The target is a response regulatory domain-containing protein from an unclassified Chloroflexota bacterium, possibly a single domain of it. The binder is a 114-residue nanobody, numbered sequentially along its chain.

Target sequence: MALEIGIPVIDPYGSVFRLLRTLGLPFGMWRVDDAAEAANAPFAILGVYGKPDPAAIAAVARRVPTVLYSVMARPSYDDAIALGAIDVVSDGMAPTAARAVLLNALERS

Starting nanobody: QVQLVESGGGLVQAEGSLRLSCLVSGDISRVYALGWYRQAPGKQREFVARIADYVSPAYADSVRGRFTISKDNSKKTLYLQMGSLQPEDTAVYYCRLSLEDEYWGQGTQVTVSS

Predicted complex (target, then binder):
């Protein structure tokens, strides 16, 4: 029973995983409930809603390189880095730009 | 159709060991991870361990060093070797198969007496 390589998605609000599927990424993704489950992955995607909670982001980022997927807000790259992430995608971003961010995260890992 | 059947639970004394098994059957494709979760009465379900290919297994902090996750690809079976069991490990243990959707087994009860 061989497993495929995929990227863990921490989606506490239930909407980010669906949005990510619309991007046509060349890698698989699976939802995880706990940041500890994402440990040792190449990177993880953390869904954030509105104003980011730095403590919640740090809890994930200390375990795995983390890209934020932001809903209802558009933090800059510099904001995401300050929060402990390695990059950020926003729900209003053009699909090609969102794909580029996520592919870059995979390449850097 | 995917089915997950856990086994190996039971009653054990503190400091004892158990090995849980999860038989995976059905048409499985594009599976990214297999894992174990547990739920104690009155508590939220919590992560225990996850196995994936090409990366090291992940463990909850509370079980690291005591539990070992593994799989046998030919038998389509996921394992959880639990050692140094404590009463706080008492829970229903569920295996989980992760793909676009998620699949759960029925659970197996582990009870650790003091």
């Amino acid at each position: 029973m061989a497993l495929e390589i995929g990227i863990p998605v921490i989606d506490p609000y239930g909407s980010v995983f669906r949005l990510l599927r619309t991007l046509g990424l060349p890698f698989g993704m699976w939802r995880v409930d706990d940041a500890a489950e994402a440990a040792n992955a190449p990177f993880a995607i953390l869904g954030v809603y509105g104003k980011p909670d730095p403590a919640a982001i740090a809890a994930v980022a200390r375990r795995v390189p983390t890209v934020l997927y932001s809903v209802m807000a558009r933090p800059s790259y510099d904001d995401a880095i300050a929060l402990g992430a390695i990059d950020v995608v926003s729900d209003g971003m053009a699909p090609t730009a969102a794909r580029a961010v996520l592919l870059n995260a995979l390449e850097r890992s | 159709q995917v089915q997950l059947v856990e086994s190996g639970g039971g009653l054990v004394q503190a400091e004892g060991s158990l090995r849980l098994s999860c038989l995976v059957s059905g048409d499985i494709s594009r599976v990214y991870a297999l894992g174990w979760y547990r739920q104690a009465p009155g508590k939220q379900r919590e992560f225990v361990a996850r196995i994936a290919d090409y990366v090291s297994p992940a463990y909850a902090d509370s079980v690291r060093g005591r539990f070992t996750i593994s799989k046998d690809n030919s038998k389509k079976t996921l394992y959880l070797q639990m050692g140094s069991l404590q009463p706080e490990d008492t829970a229903v243990y569920y295996c989980r198969l992760s793909l676009e959707d998620e699949y759960w087994g029925q659970g197996t009860q582990v009870t650790v007496s003091s």

The site spans the target's N-terminal residues, the strand from G28 to V32, the following stretch through P42, and nearby helical residues including F17 and R21. All structures and binding effects described here are computed, not measured.

## Candidate 1: V55L

V55L, in CDR2, is predicted to leave binding about the same. Valine rests against target N40, while the longer leucine meets target A41 instead. This looks like an even trade, and the starting design remains the baseline.

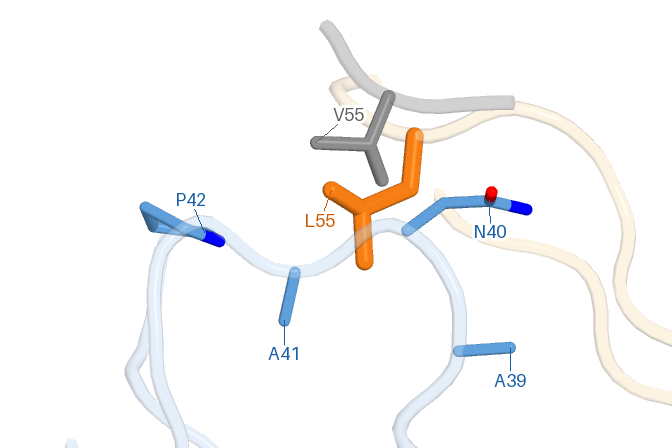
V55L near target A39, N40, A41 and P42, with the old side chain gray, the new one orange and target residues blue. These views use one predicted model apiece and draw its polar contacts as dashes; the text follows the consensus of the predictions, so the two can differ.

## Candidate 2: R30G

With R30G in CDR1, predicted affinity hardly moves. The arginine only grazes target E4, and glycine hydrogen-bonds to that residue through its backbone. The long, charged side chain appears dispensable, but the baseline stays.

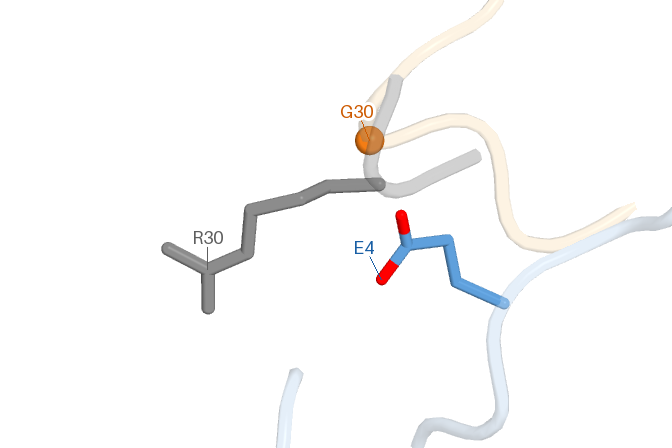
R30G beside target E4.

## Candidate 3: R50Y

R50Y, in CDR2, is predicted to impair binding severely. Arginine lies against target E37 and donates hydrogen bonds to the backbone of target E37 and A39. The tyrosine variant cannot be placed reliably on the target, probably because a rigid ring cannot reproduce those bonds. R50 stays.

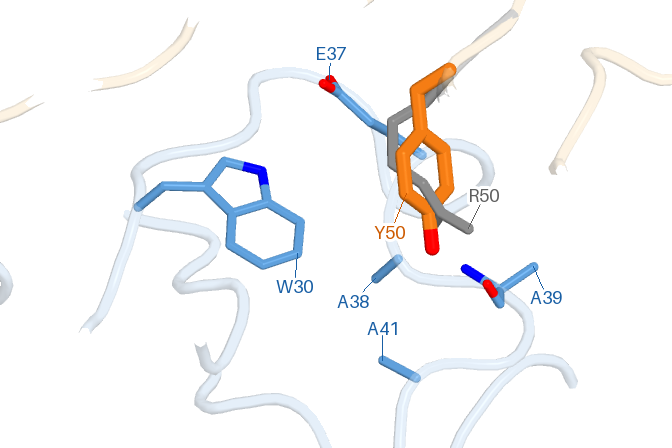
R50Y laid onto the earlier design's pose, with target W30, E37, A38, A39 and A41.

## Candidate 4: S56K

S56K, in CDR2, is expected neither to help nor to hurt. Lysine leans on target N40 just as serine does. A salt bridge appears elsewhere, between binder E102 and target R31, without a net benefit, and serine is kept.

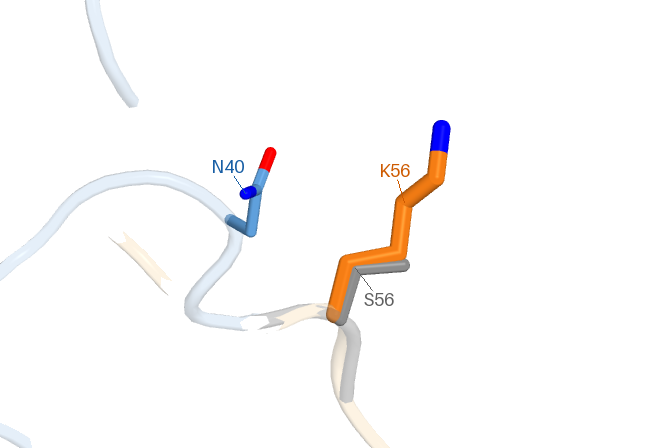
S56K beside target N40.

## Candidate 5: R30Y + V31R

Predicted affinity is essentially unchanged by R30Y + V31R. Tyrosine settles against target E4. Binder V31 touches target L3 and pairs its backbone with that of E4, whereas arginine bonds to the L3 backbone and reaches target G28. The pose shifts, and binder V24 and I28 leave target M1. Gains and losses seem to cancel, and neither substitution is kept.

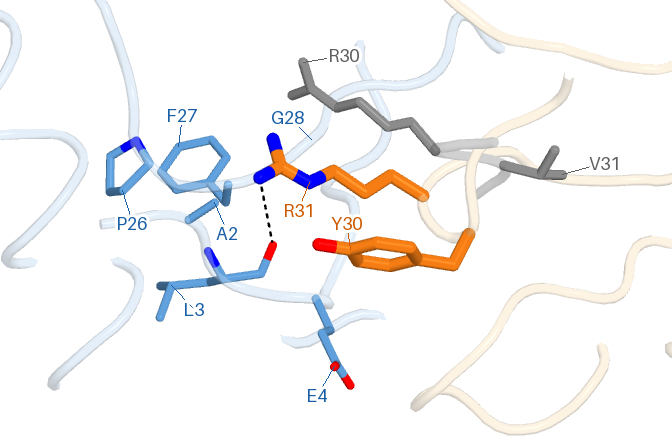
R30Y + V31R near target A2, L3, E4, P26, F27 and G28.

## Candidate 6: R30S

The R30S variant is predicted to bind more tightly. Arginine's glancing contact with target E4 disappears, and serine finds no lasting partner. Binder R50 gains contact with target W30, but it also does so in the neutral glycine and tyrosine candidates, so the contacts do not explain the gain. R30S joins the baseline.

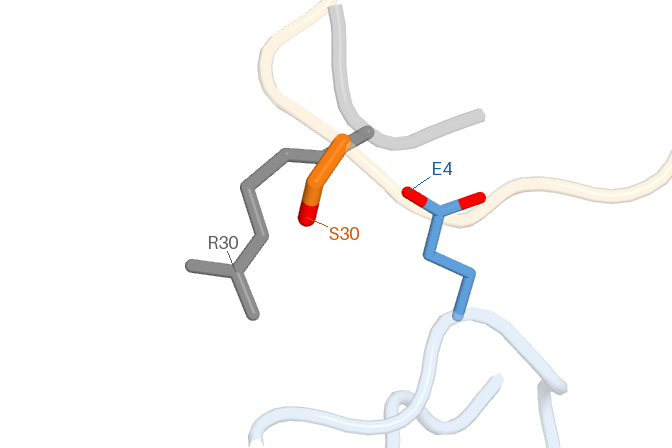
R30S beside target E4.

## Candidate 7: P57R

Predicted affinity decreases with P57R in CDR2. The backbone hydrogen bond to target N40 survives, but binder Y54 loses target I5 and binder S56 loses N40, despite new contacts near the target's N-terminus. Proline's rigidity may hold its neighbours in position, and it is retained.

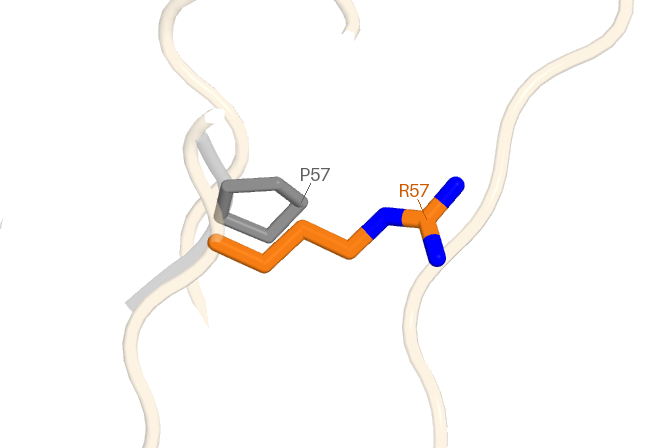
Close-up of P57R, with no target residue near enough to be drawn.

## Candidate 8: A58G

A58G, in CDR2, is expected to hurt badly. Alanine only brushes target A36, E37, A39 and N40, yet the glycine variant has no dependable binding pose. The methyl group may fill a small space or restrain the backbone. Alanine stays.

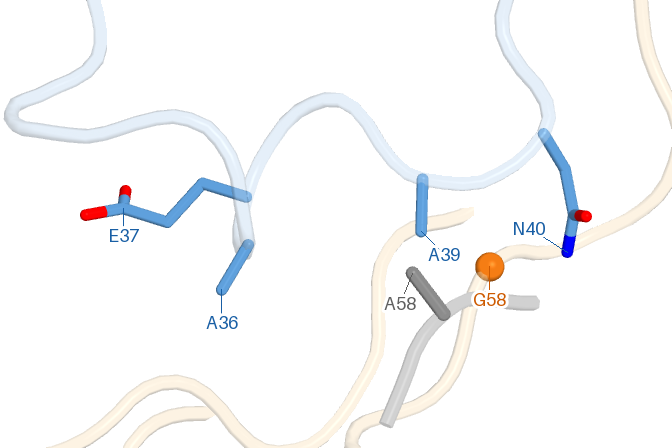
A58G near target A36, E37, A39 and N40.

## Candidate 9: L99S

L99S, in CDR3, makes little difference to predicted binding. Leucine forms a backbone-to-backbone hydrogen bond with target R31, while serine here only skims target M29 and W30. The leucine side chain seems to contribute little, and the baseline is unchanged.

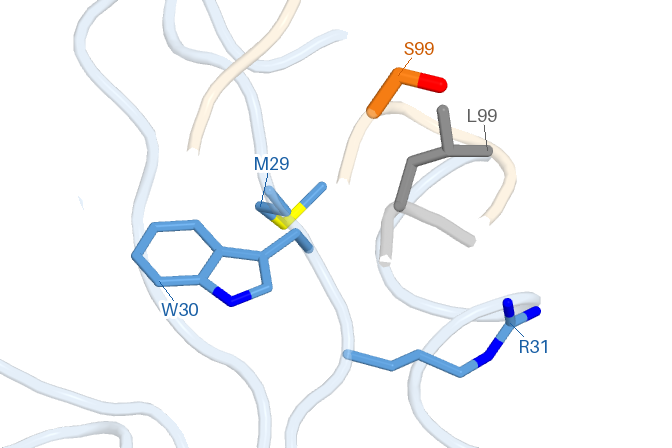
L99S near target M29, W30 and R31.

## Candidate 10: E100D

With E100D in CDR3, predicted affinity decreases sharply. Glutamate lies against target F17, forms a salt bridge with target R21 and hydrogen-bonds through its backbone to target R31. Aspartate has the same charge but is one methylene shorter, and makes only faint contact with F17 and R21. Reach appears essential, so E100 stays.

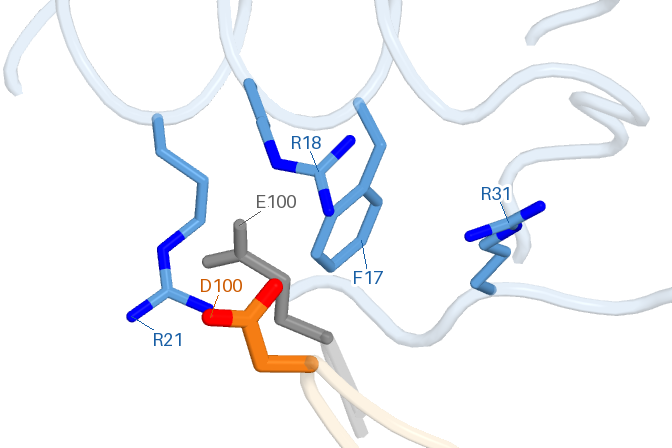
E100D near target F17, R18, R21 and R31.

## Candidate 11: V31T + L99S

V31T + L99S is predicted to improve binding. In the current baseline, valine sits against target G28 and W30. Threonine, similar in shape but carrying a hydroxyl, keeps the G28 contact and hydrogen-bonds to target E4. Serine preserves the backbone bond that leucine makes with target R31.

L99S alone is neutral, which points toward the threonine, although V31T is not tested separately and the pair may act together. Both enter the baseline.

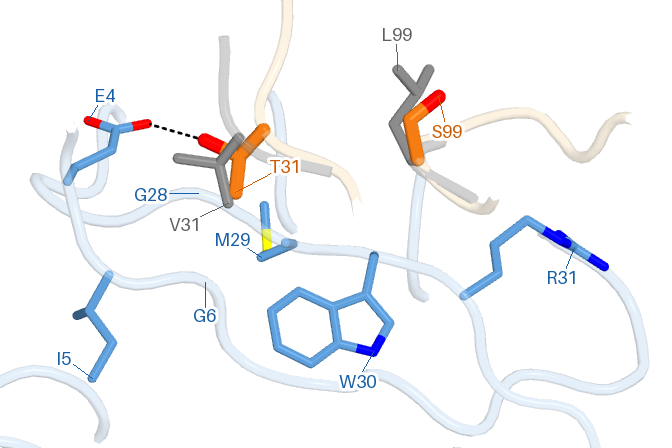
V31T + L99S near target E4, G28, M29, W30 and R31.

## Candidate 12: R96F

The CDR3 variant R96F is predicted to bind far more weakly. Arginine forms salt bridges with target D33 and E37, whereas phenylalanine holds no stable contact. The pose shifts, and binder T31 loses target E4 and G28. This acidic patch appears to need a positive partner, and R96 is kept.

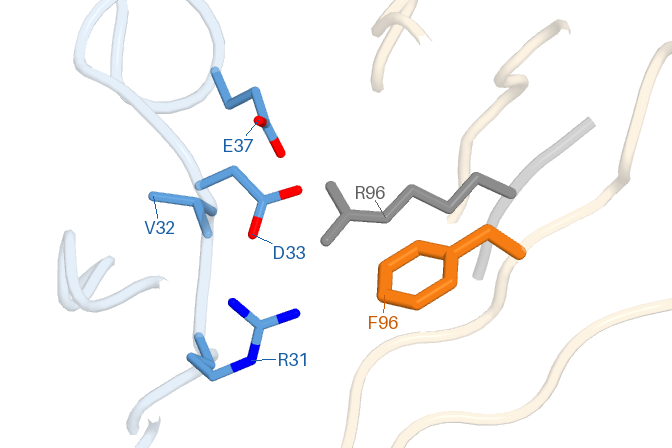
R96F near target R31, V32, D33 and E37.

## Candidate 13: E102Y

Predicted affinity increases with E102Y in CDR3. Glutamate places a negative charge close to target D33. Tyrosine lies along target R31, V32 and D33, hydrogen-bonding to both the backbone and side chain of D33. Relief of repulsion and the new contacts probably outweigh the losses, which include binder R96's salt bridge to D33. E102Y is carried into the baseline.

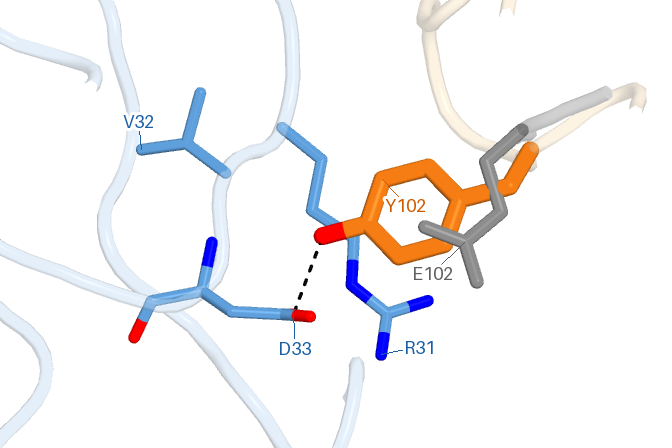
E102Y beside target R31, V32 and D33.

## Candidate 14: V55L

On the updated baseline, V55L again has no appreciable predicted effect. Valine now touches target N40 and A41, and leucine exchanges N40 for target I5. Either aliphatic side chain seems to fit, and valine remains.

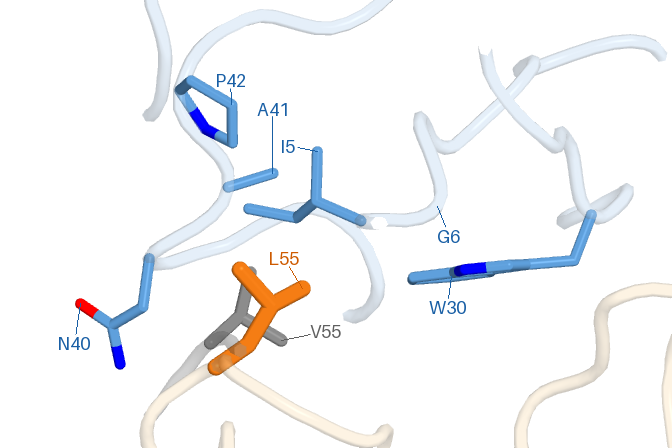
V55L near target I5, W30, N40, A41 and P42.

## Candidate 15: A58W

A58W is predicted to impair binding greatly. In place of alanine's light contacts, tryptophan presses against target A39 and N40 and bonds to the backbone of target A36. However, binder R50 loses its bond to the A39 backbone, binder F47 leaves A36, and binder V55 leaves N40. The bulky ring likely crowds its neighbours. Together with the glycine result, this suggests a narrow size preference, and alanine stays.

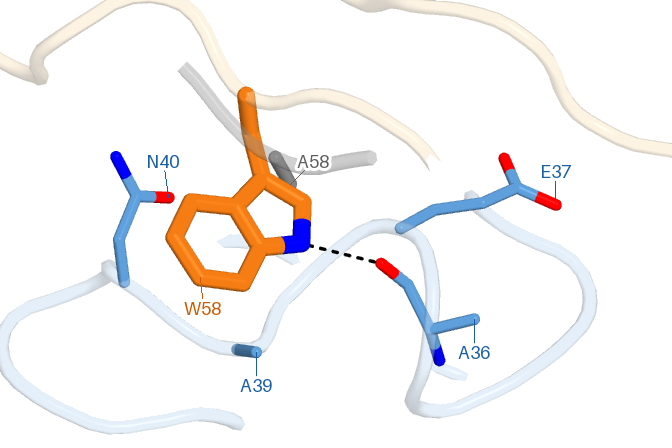
A58W near target A36, E37, A39 and N40.

## Candidate 16: S56E

S56E leaves predicted affinity about where it is. Glutamate rests on target N40, as serine and lysine do, so charge seems to matter little here. The baseline keeps serine.

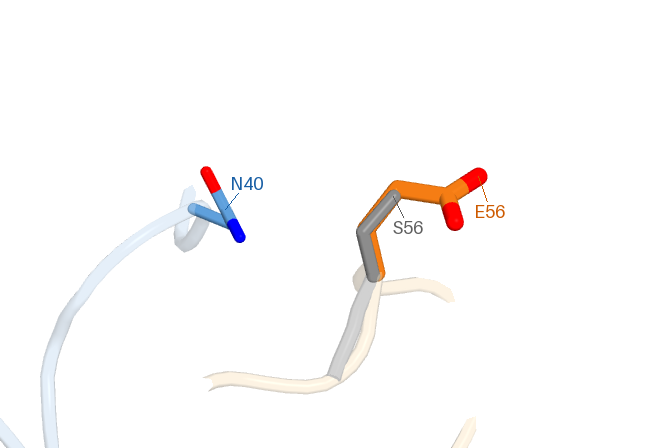
S56E beside target N40.

## The resulting design

The best design is candidate 13, carrying R30S + V31T + L99S + E102Y. It has a confidently modelled interface and is predicted to bind much more tightly than the starting nanobody.

Final nanobody: QVQLVESGGGLVQAEGSLRLSCLVSGDISSTYALGWYRQAPGKQREFVARIADYVSPAYADSVRGRFTISKDNSKKTLYLQMGSLQPEDTAVYYCRLSSEDYYWGQGTQVTVSS

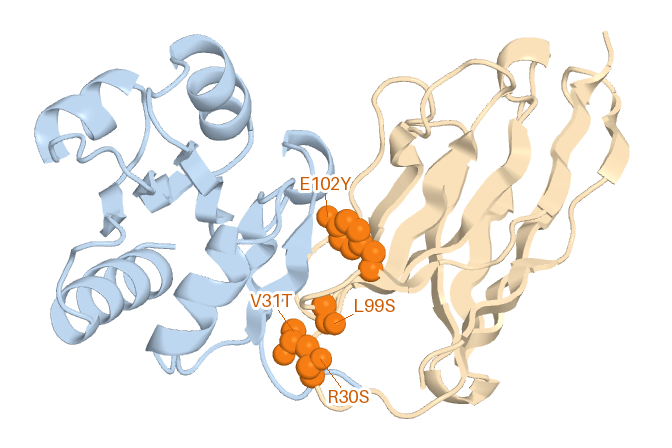
The whole final complex, with the target pale blue, the binder pale orange and side chains that differ from the start as orange spheres.

## What this target wants

The predictions favor arginines at binder positions 50 and 96, the first bonding to the backbone of target E37 and A39 and the second pairing with E37's charge. Binder position 100 needs the reach of glutamate to meet target R21 and F17. Next to target D33, position 102 does better with tyrosine than with an acid.

In CDR2, the models prefer a rigid proline at 57 and a small alanine at 58. In CDR1, they favor serine at 30, for unclear reasons, and threonine at 31 facing target E4, tested together with serine at 99. Binder position 55 accepts valine or leucine, and 56 tolerates either charge. Binder Y37 and F47 near target E37, and A33 and A52 against target W30, also support the modelled interface but are never varied.

The predictions argue against aromatic replacements for either arginine, a shorter acid at 100, arginine in place of the proline at 57, and either glycine or a bulky ring at 58.